The binder covers a face of its target, a bacterial VOC domain-containing protein, that is built from β-strands and bordered by loops. The strands offer a mixture of hydrophobic and polar side chains, while the loops carry several charges. The binder is a 65-residue miniprotein with two helices and a short C-terminal tail.

Target sequence: MKITTFNPFIASSQPENVIKIFEELGFEKHHTKEGIEIADRKDTVFRMKDANGFYLDVLKSTENITRDISGIRINVDNFEEAYTMLLNKGFKNIYKDETVDTKTSKSAMLESPTGVNIALIQHLK

Starting binder sequence: GEEEDEEEDERAMERFARRLEEEYEKEVEKAKKKGKDKEEEIRRLREELAIQKIFLTLFLLPDDQ

The predicted pose of the binder on its target:
């Protein structure tokens, strides 16, 4: 299997501070994606990009979270191979044994025993 | 087409999020029944749900370069 994209992410209930810091470092907002609206809550993702082509995804939580959470979103060409490998290395799926499957993608959020977060995804198109 | 796929993906994500909420509600009911410090446990469960849901939004992003 091969990694096809590699984007750091930061999830925060106060994303404006994170966004401002990275703007001062040379990033600009590139895309905004509004998430699922559930119980009048709508989480948002700001995808940022710098002049060198590096990406950063800043996730805005509408609920308070005690600490910002960082990790890496990794797109792969073979989800099952990558998923099995990471589980064998001690990562755990935060959704237990359920992957997040849609018509166009397979995904899982994985956390190592020491707190490394990997958002693993394969687009099926 | 792409608009239909996008709608179907959003509905799948909505169903997944609803299951997370149902599991949260079951855990809240357990905390209420067992004489624990239910306010603190419920607060912890709420934060866990919020974290679980924010990551679903991340998975809806396209595979941009």
């Amino acid at each position: 299997m091969k990694i096809t994209t590699f984007n750091p992410f930061i999830a925060s209930s106060q994303p404006e501070n994170v966004i401002k810091i990275f703007e001062e470092l040379g990033f600009e907002k590139h895309h905004t994606k509004e998430g699922i609206e559930i119980a009048d809550r709508k989480d948002t993702v700001f995808r940022m990009k710098d002049a060198n082509g590096f990406y950063l995804d800043v996730l805005k939580s509408t609920e308070n979270i005690t600490r910002d959470i960082s990790g890496i979103r990794i797109n792969v060409d073979n989800f099952e191979e990558a998923y099995t490998m990471l589980l064998n290395k001690g990562f755990k799926n935060i959704y237990k044994d359920e992957t997040v499957d849609t018509k166009t993608s397979k995904s899982a959020m994985l956390e190592s025993p020491t707190g490394v977060n990997i958002a693993l995804i394969q687009h099926l198109k | 087409g792409e608009e239909e796929d996008e709608e179907e993906d959003e509905r799948a994500m909505e169903r997944f999020a609803r299951r997370l909420e149902e599991e949260y509600e079951k855990e809240v009911e357990k905390a209420k029944k067992k004489g624990k410090d239910k306010e603190e446990e419920i607060r912890r469960l709420r934060e866990e749900l919020a974290i679980q849901k924010i990551f679903l939004t991340l998975f809806l992003l396209p595979d941009d370069q």

All structures and binding changes described here are computational predictions, not experimental observations. Each variant is made from, and compared with, the best design so far, which we call the template.

We begin with D9T, whose predicted consequence is that binding worsens. In the binder's first helix, Asp9 hydrogen-bonds to the target's Thr102 and Thr104 and to the backbone of Lys103 and Thr104. Threonine still rests against Thr102 but bonds only to Thr104. A carboxylate can accept several hydrogen bonds at once, which probably suits this loop better than a single hydroxyl does.

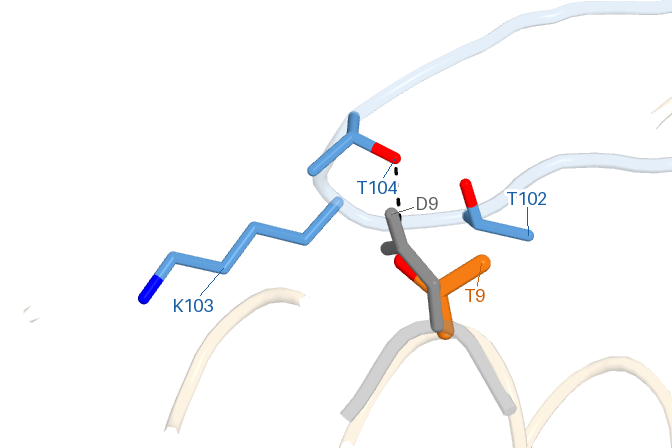
D9T beside target Thr102, Lys103 and Thr104, with the old side chain in gray, the new one in orange and target residues in blue. The close-ups each come from a single predicted structure, whose polar contacts are dashed; the description keeps to bonds found in a majority of the models.

The expected effect of F59N is that binding gets weaker. Phe59, in the binder's second helix, lies across the target's Ser107, Ala108, Met109, Ala119 and Ile121. Asparagine replaces all that packing with a hydrogen bond to Ser107, apparently a poor exchange on a largely nonpolar patch of strand.

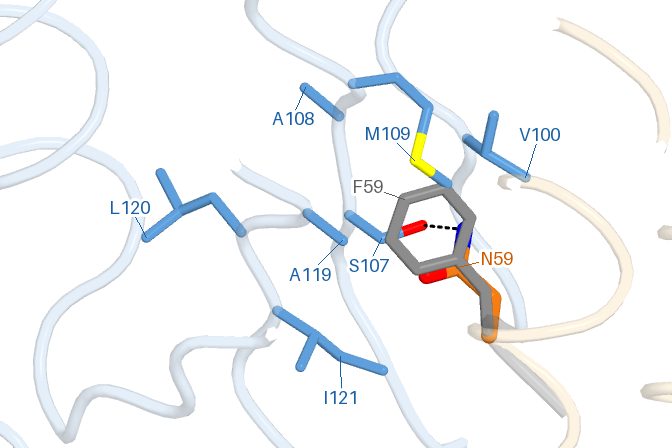
F59N with target Ser107, Ala108, Met109, Ala119 and Ile121.

It would seem that R19Q leaves predicted affinity about where it was. Arg19 in the binder's first helix forms a salt bridge with the target's Glu98, whereas glutamine finds no lasting partner. Ion pairs exposed to water often contribute little, and that may be the case here. A tie does not replace the template.

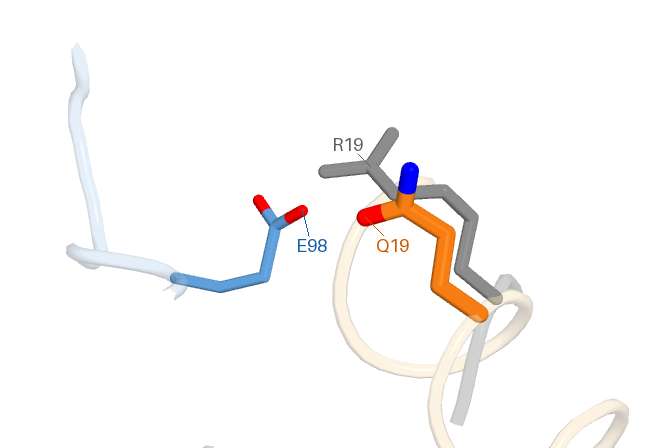
R19Q with target Glu98.

If you make E47H, modelled binding stays put. Glu47 in the binder's second helix leans on the target's Ile65 and Thr66 and hydrogen-bonds to both the side chain and backbone of Thr66. Histidine does the same, so the negative charge appears unnecessary.

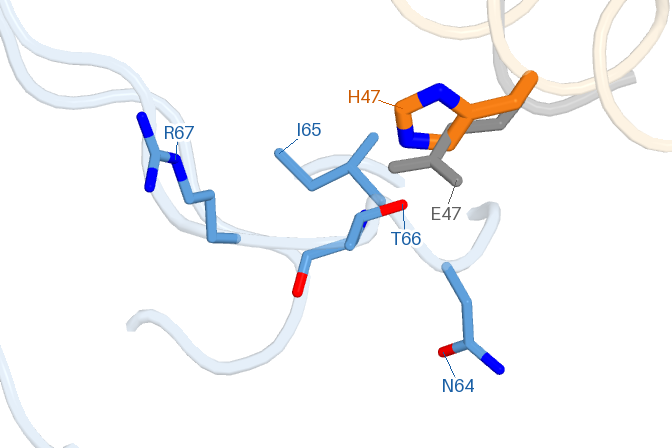
E47H with target Ile65 and Thr66.

Together, F16Y, F55I and F59H are expected to weaken the complex. In the binder's first helix, Tyr16 keeps contact with the target's Tyr95 and Val100 but not Glu98. In the second, Phe55 had covered the target's Phe9, Ile69, Ile94 and Met109. Ile55 moves onto the patch that Phe59 occupied, and His59 only grazes the target. This suggests that the helix has shifted, but we cannot assign the loss to any one substitution.

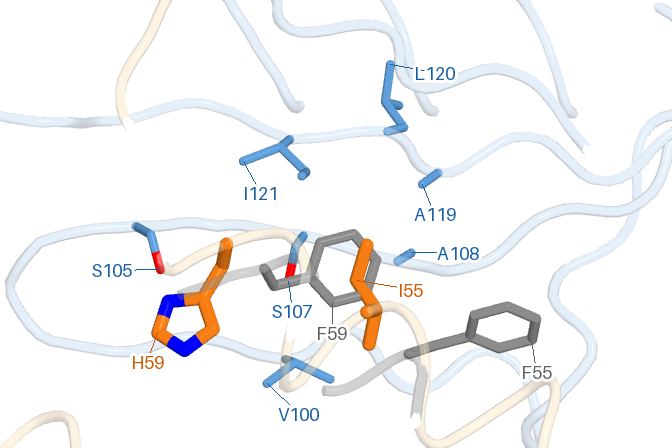
F55I and F59H with target Ser107, Ala108, Ala119 and Ile121.

As far as predicted binding goes, E8Q is neutral. Glu8 in the binder's first helix both touches the target's Lys103 and pairs with its charge. Glutamine keeps the contact without the salt bridge, perhaps at little cost because the binder's Asp5 also pairs with that lysine.

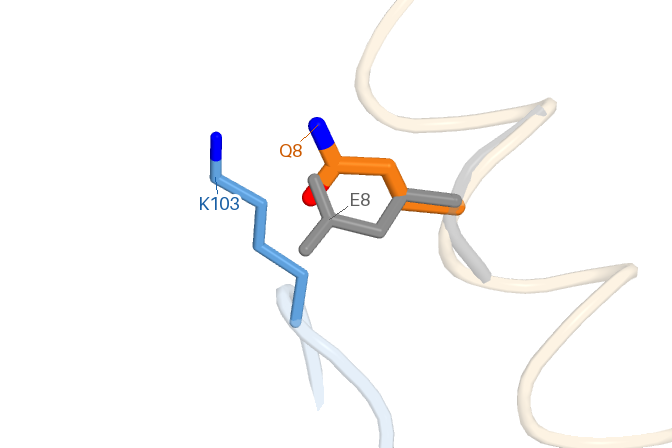
E8Q with target Lys103.

For D63L, the prediction is that binding holds. Asp63, in the binder's tail, hydrogen-bonds to the target's Asn75 and sits against His123. Leucine keeps only the His123 contact, and the neighboring binder residues Pro62 and Asp64 lose their polar links to the target's Arg47. Small packing gains along the second helix may compensate.

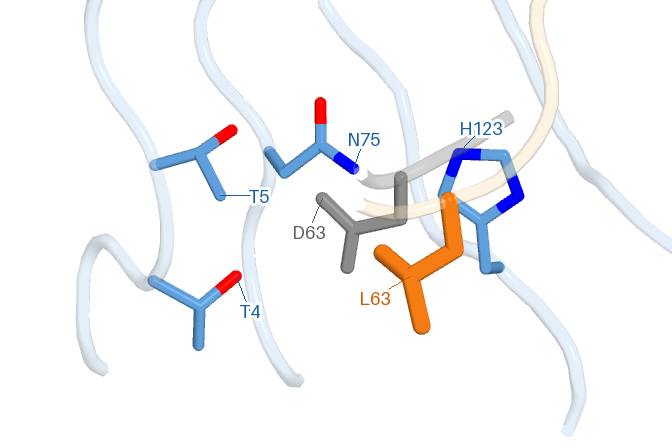
D63L with target Asn75 and His123.

The predicted effect of combining E2V, E6P and F59L is that binding gets weaker. At the binder's N-terminus, Val2 makes new contacts with the target's Lys103, Thr104 and Lys125. Pro6 gives up a salt bridge to the target's Lys33, and the binder's Asp5 loses its hold on Lys103. Leu59 covers much of the phenylalanine's patch, gaining the target's Val100 but missing Met109. Either proline's disturbance of the first helix or the smaller side chain at 59 could be responsible.

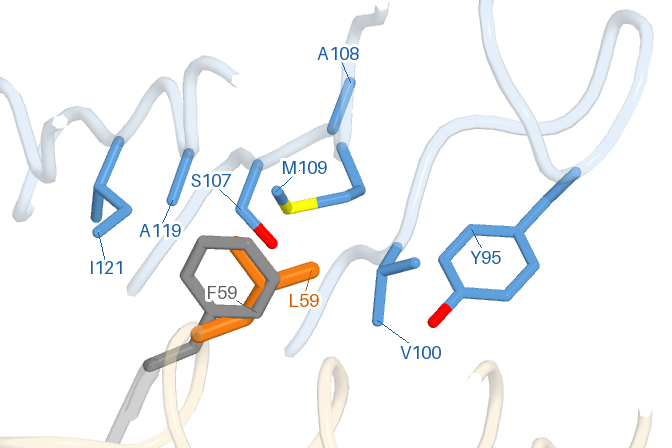
F59L with target Val100, Ser107, Met109, Ala119 and Ile121.

F59Y would seem to leave predicted affinity lower. The binder's new tyrosine hydrogen-bonds to the backbone of the target's Met109 and reaches Tyr95 and Val100, but it leaves Ala108 and Ala119. Accommodating the hydroxyl plausibly draws the ring out of its preferred seat. An extra hydrogen bond need not be a net gain.

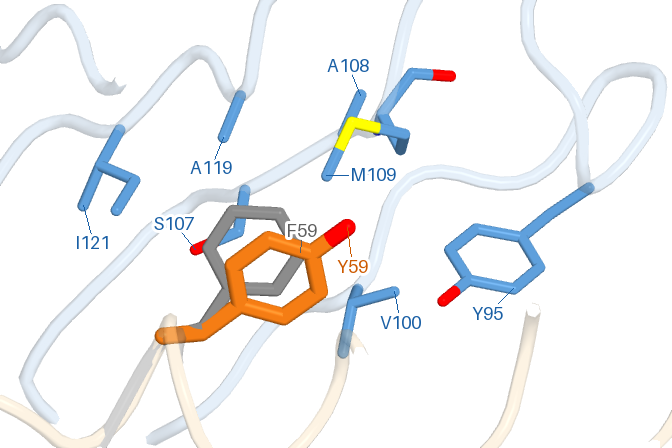
F59Y with target Tyr95, Val100, Ala108, Met109 and Ala119.

If you make E6D, E14L and E21A together, modelled binding goes down. All three lie in the binder's first helix. Leu14 settles against the target's Ile36, which glutamate hardly reached, but Asp6 and Ala21 lose salt bridges to the target's Lys33 and Arg41, respectively. The lost charge pairs may outweigh the new packing, although their separate costs are unknown.

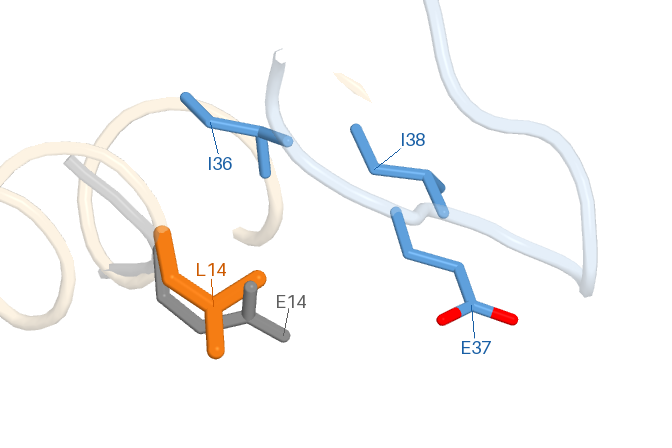
E14L with target Ile36, Glu37 and Ile38.

Note that E23Q is expected to leave the complex about as stable as before. Glu23 in the binder's first helix pairs with the target's Lys96, while glutamine has no persistent contact. This salt bridge, too, looks dispensable.

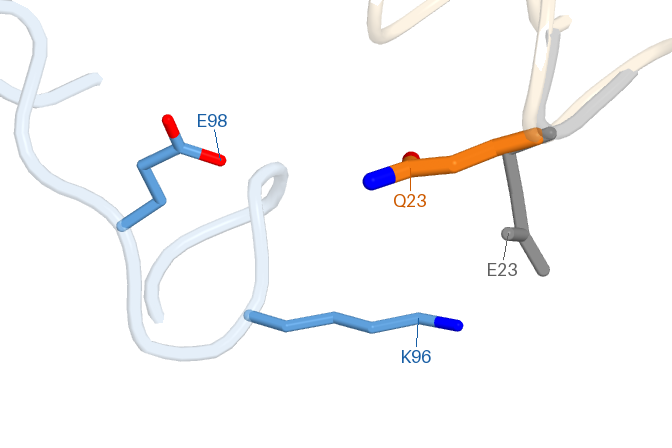
E23Q with target Lys96 and Glu98.

For binding, F55K is predicted to be severely detrimental. The binder's Phe55 fills a hydrophobic site formed by the target's Phe9, Ile69, Ile94 and Met109. Lysine keeps only Met109 and adds a hydrogen bond to Asn117. We can infer a double penalty: the ring's packing is lost, and a charge sits among nonpolar groups with no salt bridge to offset it.

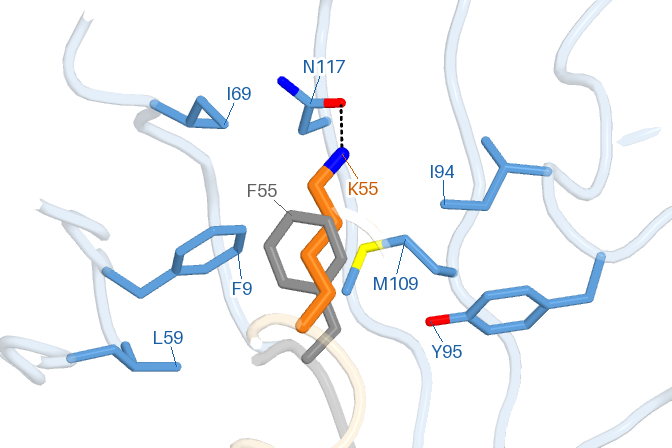
F55K with target Phe9, Ile69, Ile94, Met109 and Asn117.

With F16L, A50G and F55K together, the prediction is that binding worsens greatly. The binder's Leu16 retains only the target's Val100, and Gly50 lacks the methyl group that rested on the target's Glu63. Lys55 contacts the target's Tyr95 and Met109, leaving the rest of the phenylalanine's site. Since F55K alone gives a large predicted loss, we learn little about the other two substitutions.

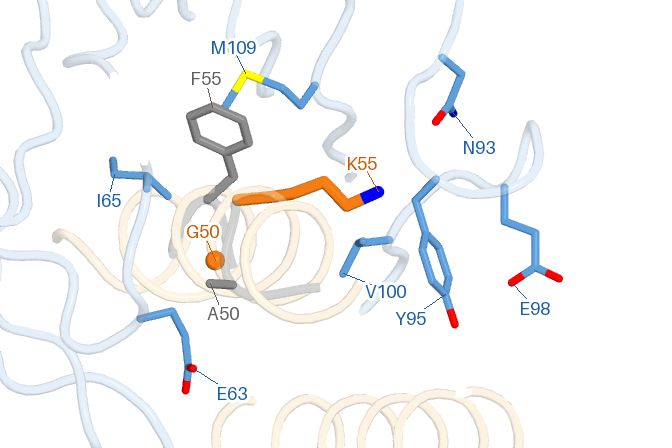
F55K and A50G with target Glu63, Ile65, Tyr95 and Met109.

The computed effect of F16Y by itself is that binding gets stronger. The binder's ring still lies against the target's Tyr95 and Val100, though no longer Glu98, and it gains a hydrogen bond to the backbone of Asp101. The hydroxyl seems to find a polar partner while preserving the main hydrophobic packing. The earlier loss with F16Y, F55I and F59H therefore probably arose at positions 55 and 59. This variant becomes the template.

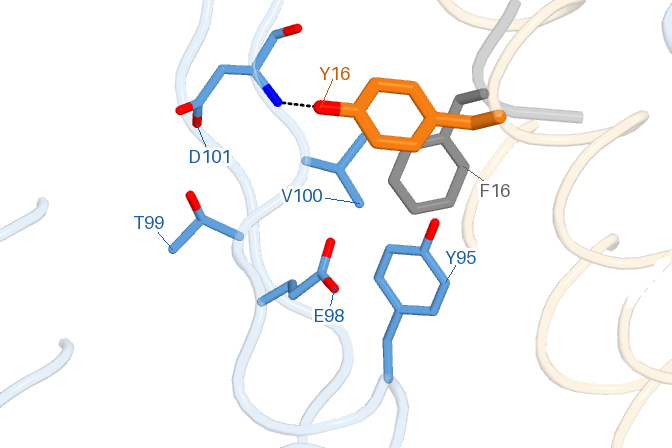
F16Y with target Tyr95, Glu98, Val100 and Asp101.

It would seem that D9K, L20M and F55I together leave predicted affinity far lower. The binder's Lys9 loses the aspartate's hydrogen bonds to the target's Thr102–Thr104 loop, and its neighbors Asp5 and Glu8 lose their salt bridges to Lys103. Met20 touches the target's Tyr95 as leucine did. In this template, the binder's Phe55 covers the target's Ile94, Met109, Asn117, Ile118 and Ala119, whereas isoleucine reaches just Phe9 and Met109. Positions 9 and 55 are both plausible sources of the loss.

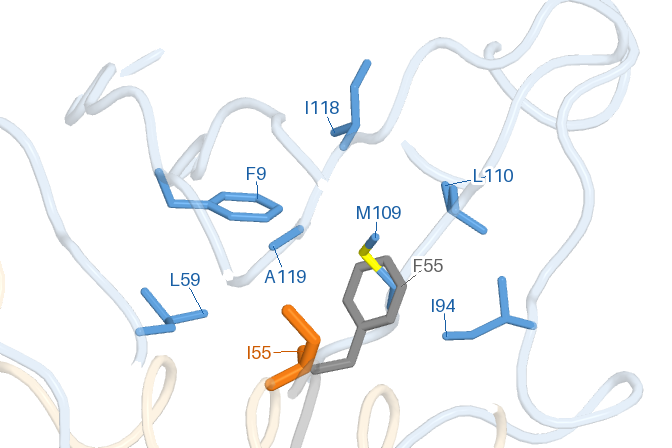
F55I with target Phe9, Ile94, Met109, Ile118 and Ala119.

If you make D63E, modelled binding stays put. The longer side chain in the binder's tail keeps contact with the target's Asn75 and His123, reaches Thr5 and hydrogen-bonds to Thr4. Meanwhile the binder's Gln65 loses its contacts with the target's Thr5 and Asn7, so the tail may simply be trading one interaction for another.

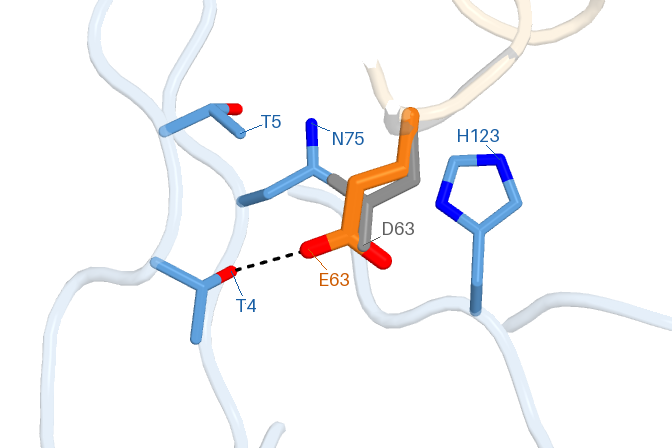
D63E with target Thr4, Thr5, Asn75 and His123.

The combination of E14D, E23A and K53A is expected to strengthen the complex. In the template, the binder's Glu14 hydrogen-bonds to the backbone of the target's Ala39 but sits near the like-charged Asp40. The binder's Lys53 similarly pairs with the target's Glu63 but lies close to Arg41. Asp14 and Ala53 make only glancing contact, and Ala23 gives up the salt bridge to the target's Lys96.

Relief of the two repulsions may explain the gain, as may new contacts from the binder's Ala17 to the target's Ile36 and from Tyr16 to the Thr99 backbone. No substitution can be credited alone, and all three pass into the new template.

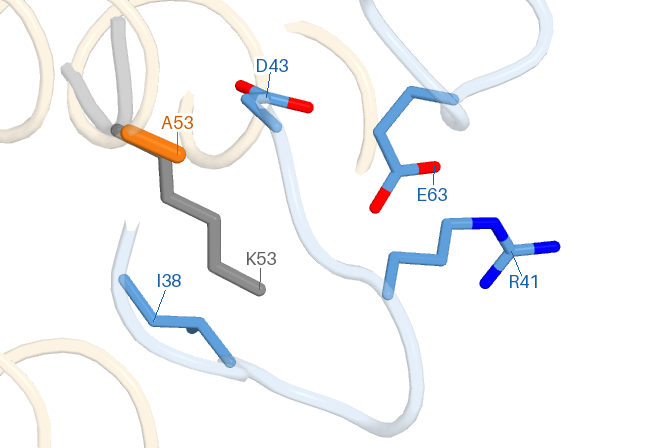
K53A with target Ile38, Arg41, Asp43 and Glu63.

As for K38P, I42V and P62N together, they are predicted to be detrimental to binding. Binder positions 38 and 42 have no steady contact with the target before or after, although proline could disturb the second helix, in which both lie. In the tail, Pro62 rests on the target's His31 and hydrogen-bonds through its backbone to Arg47; asparagine keeps neither interaction. The loss could come from the tail, the helix or both.

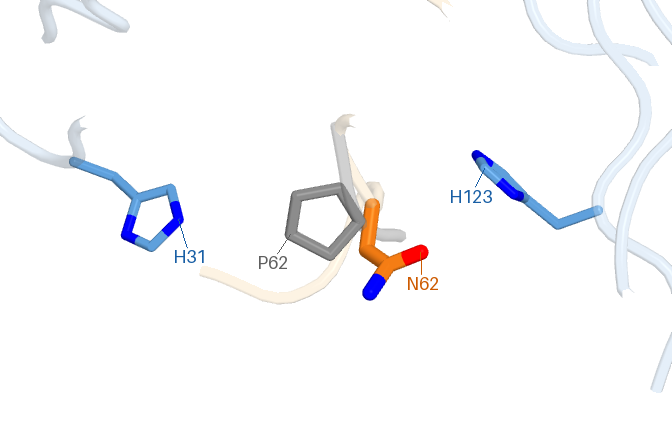
P62N with target His31 and His123.

The best design overall carries E14D, F16Y, E23A and K53A. It is predicted to bind better than the starting design, and its interface is modelled with confidence.

Final binder sequence: GEEEDEEEDERAMDRYARRLEEAYEKEVEKAKKKGKDKEEEIRRLREELAIQAIFLTLFLLPDDQ

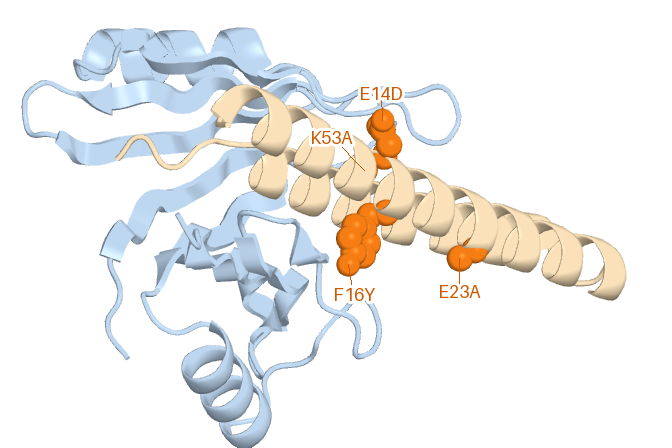
The final complex, with the target in pale blue, the binder in pale orange and side chains that differ from the start as orange spheres.

For this target, the predictions favor a hydrophobic second helix laid across the strands, with phenylalanine at binder positions 55 and 59 on either side of the target's Met109. Lysine at 55 is predicted to be especially costly, and both asparagine and tyrosine at 59 lower predicted binding. Smaller aliphatic residues at these positions, tried only in combinations, also fare worse. The binder's Ile54, Leu56, Leu58, Leu60 and Leu61 extend the nonpolar surface, though none is tested by substitution.

On the first helix, the predictions favor aspartate at 9 to hydrogen-bond with the target's Thr102–Thr104 loop, and tyrosine at 16 to cover the target's Tyr95 and Val100 while bonding to nearby backbone. Binder positions 8, 19, 23, 47 and 63 tolerate the single substitutions tried. More tentatively, the predictions favor short side chains at 14 and 53 that avoid like charges on the target, keeping proline at 62, and adding no prolines to the helices.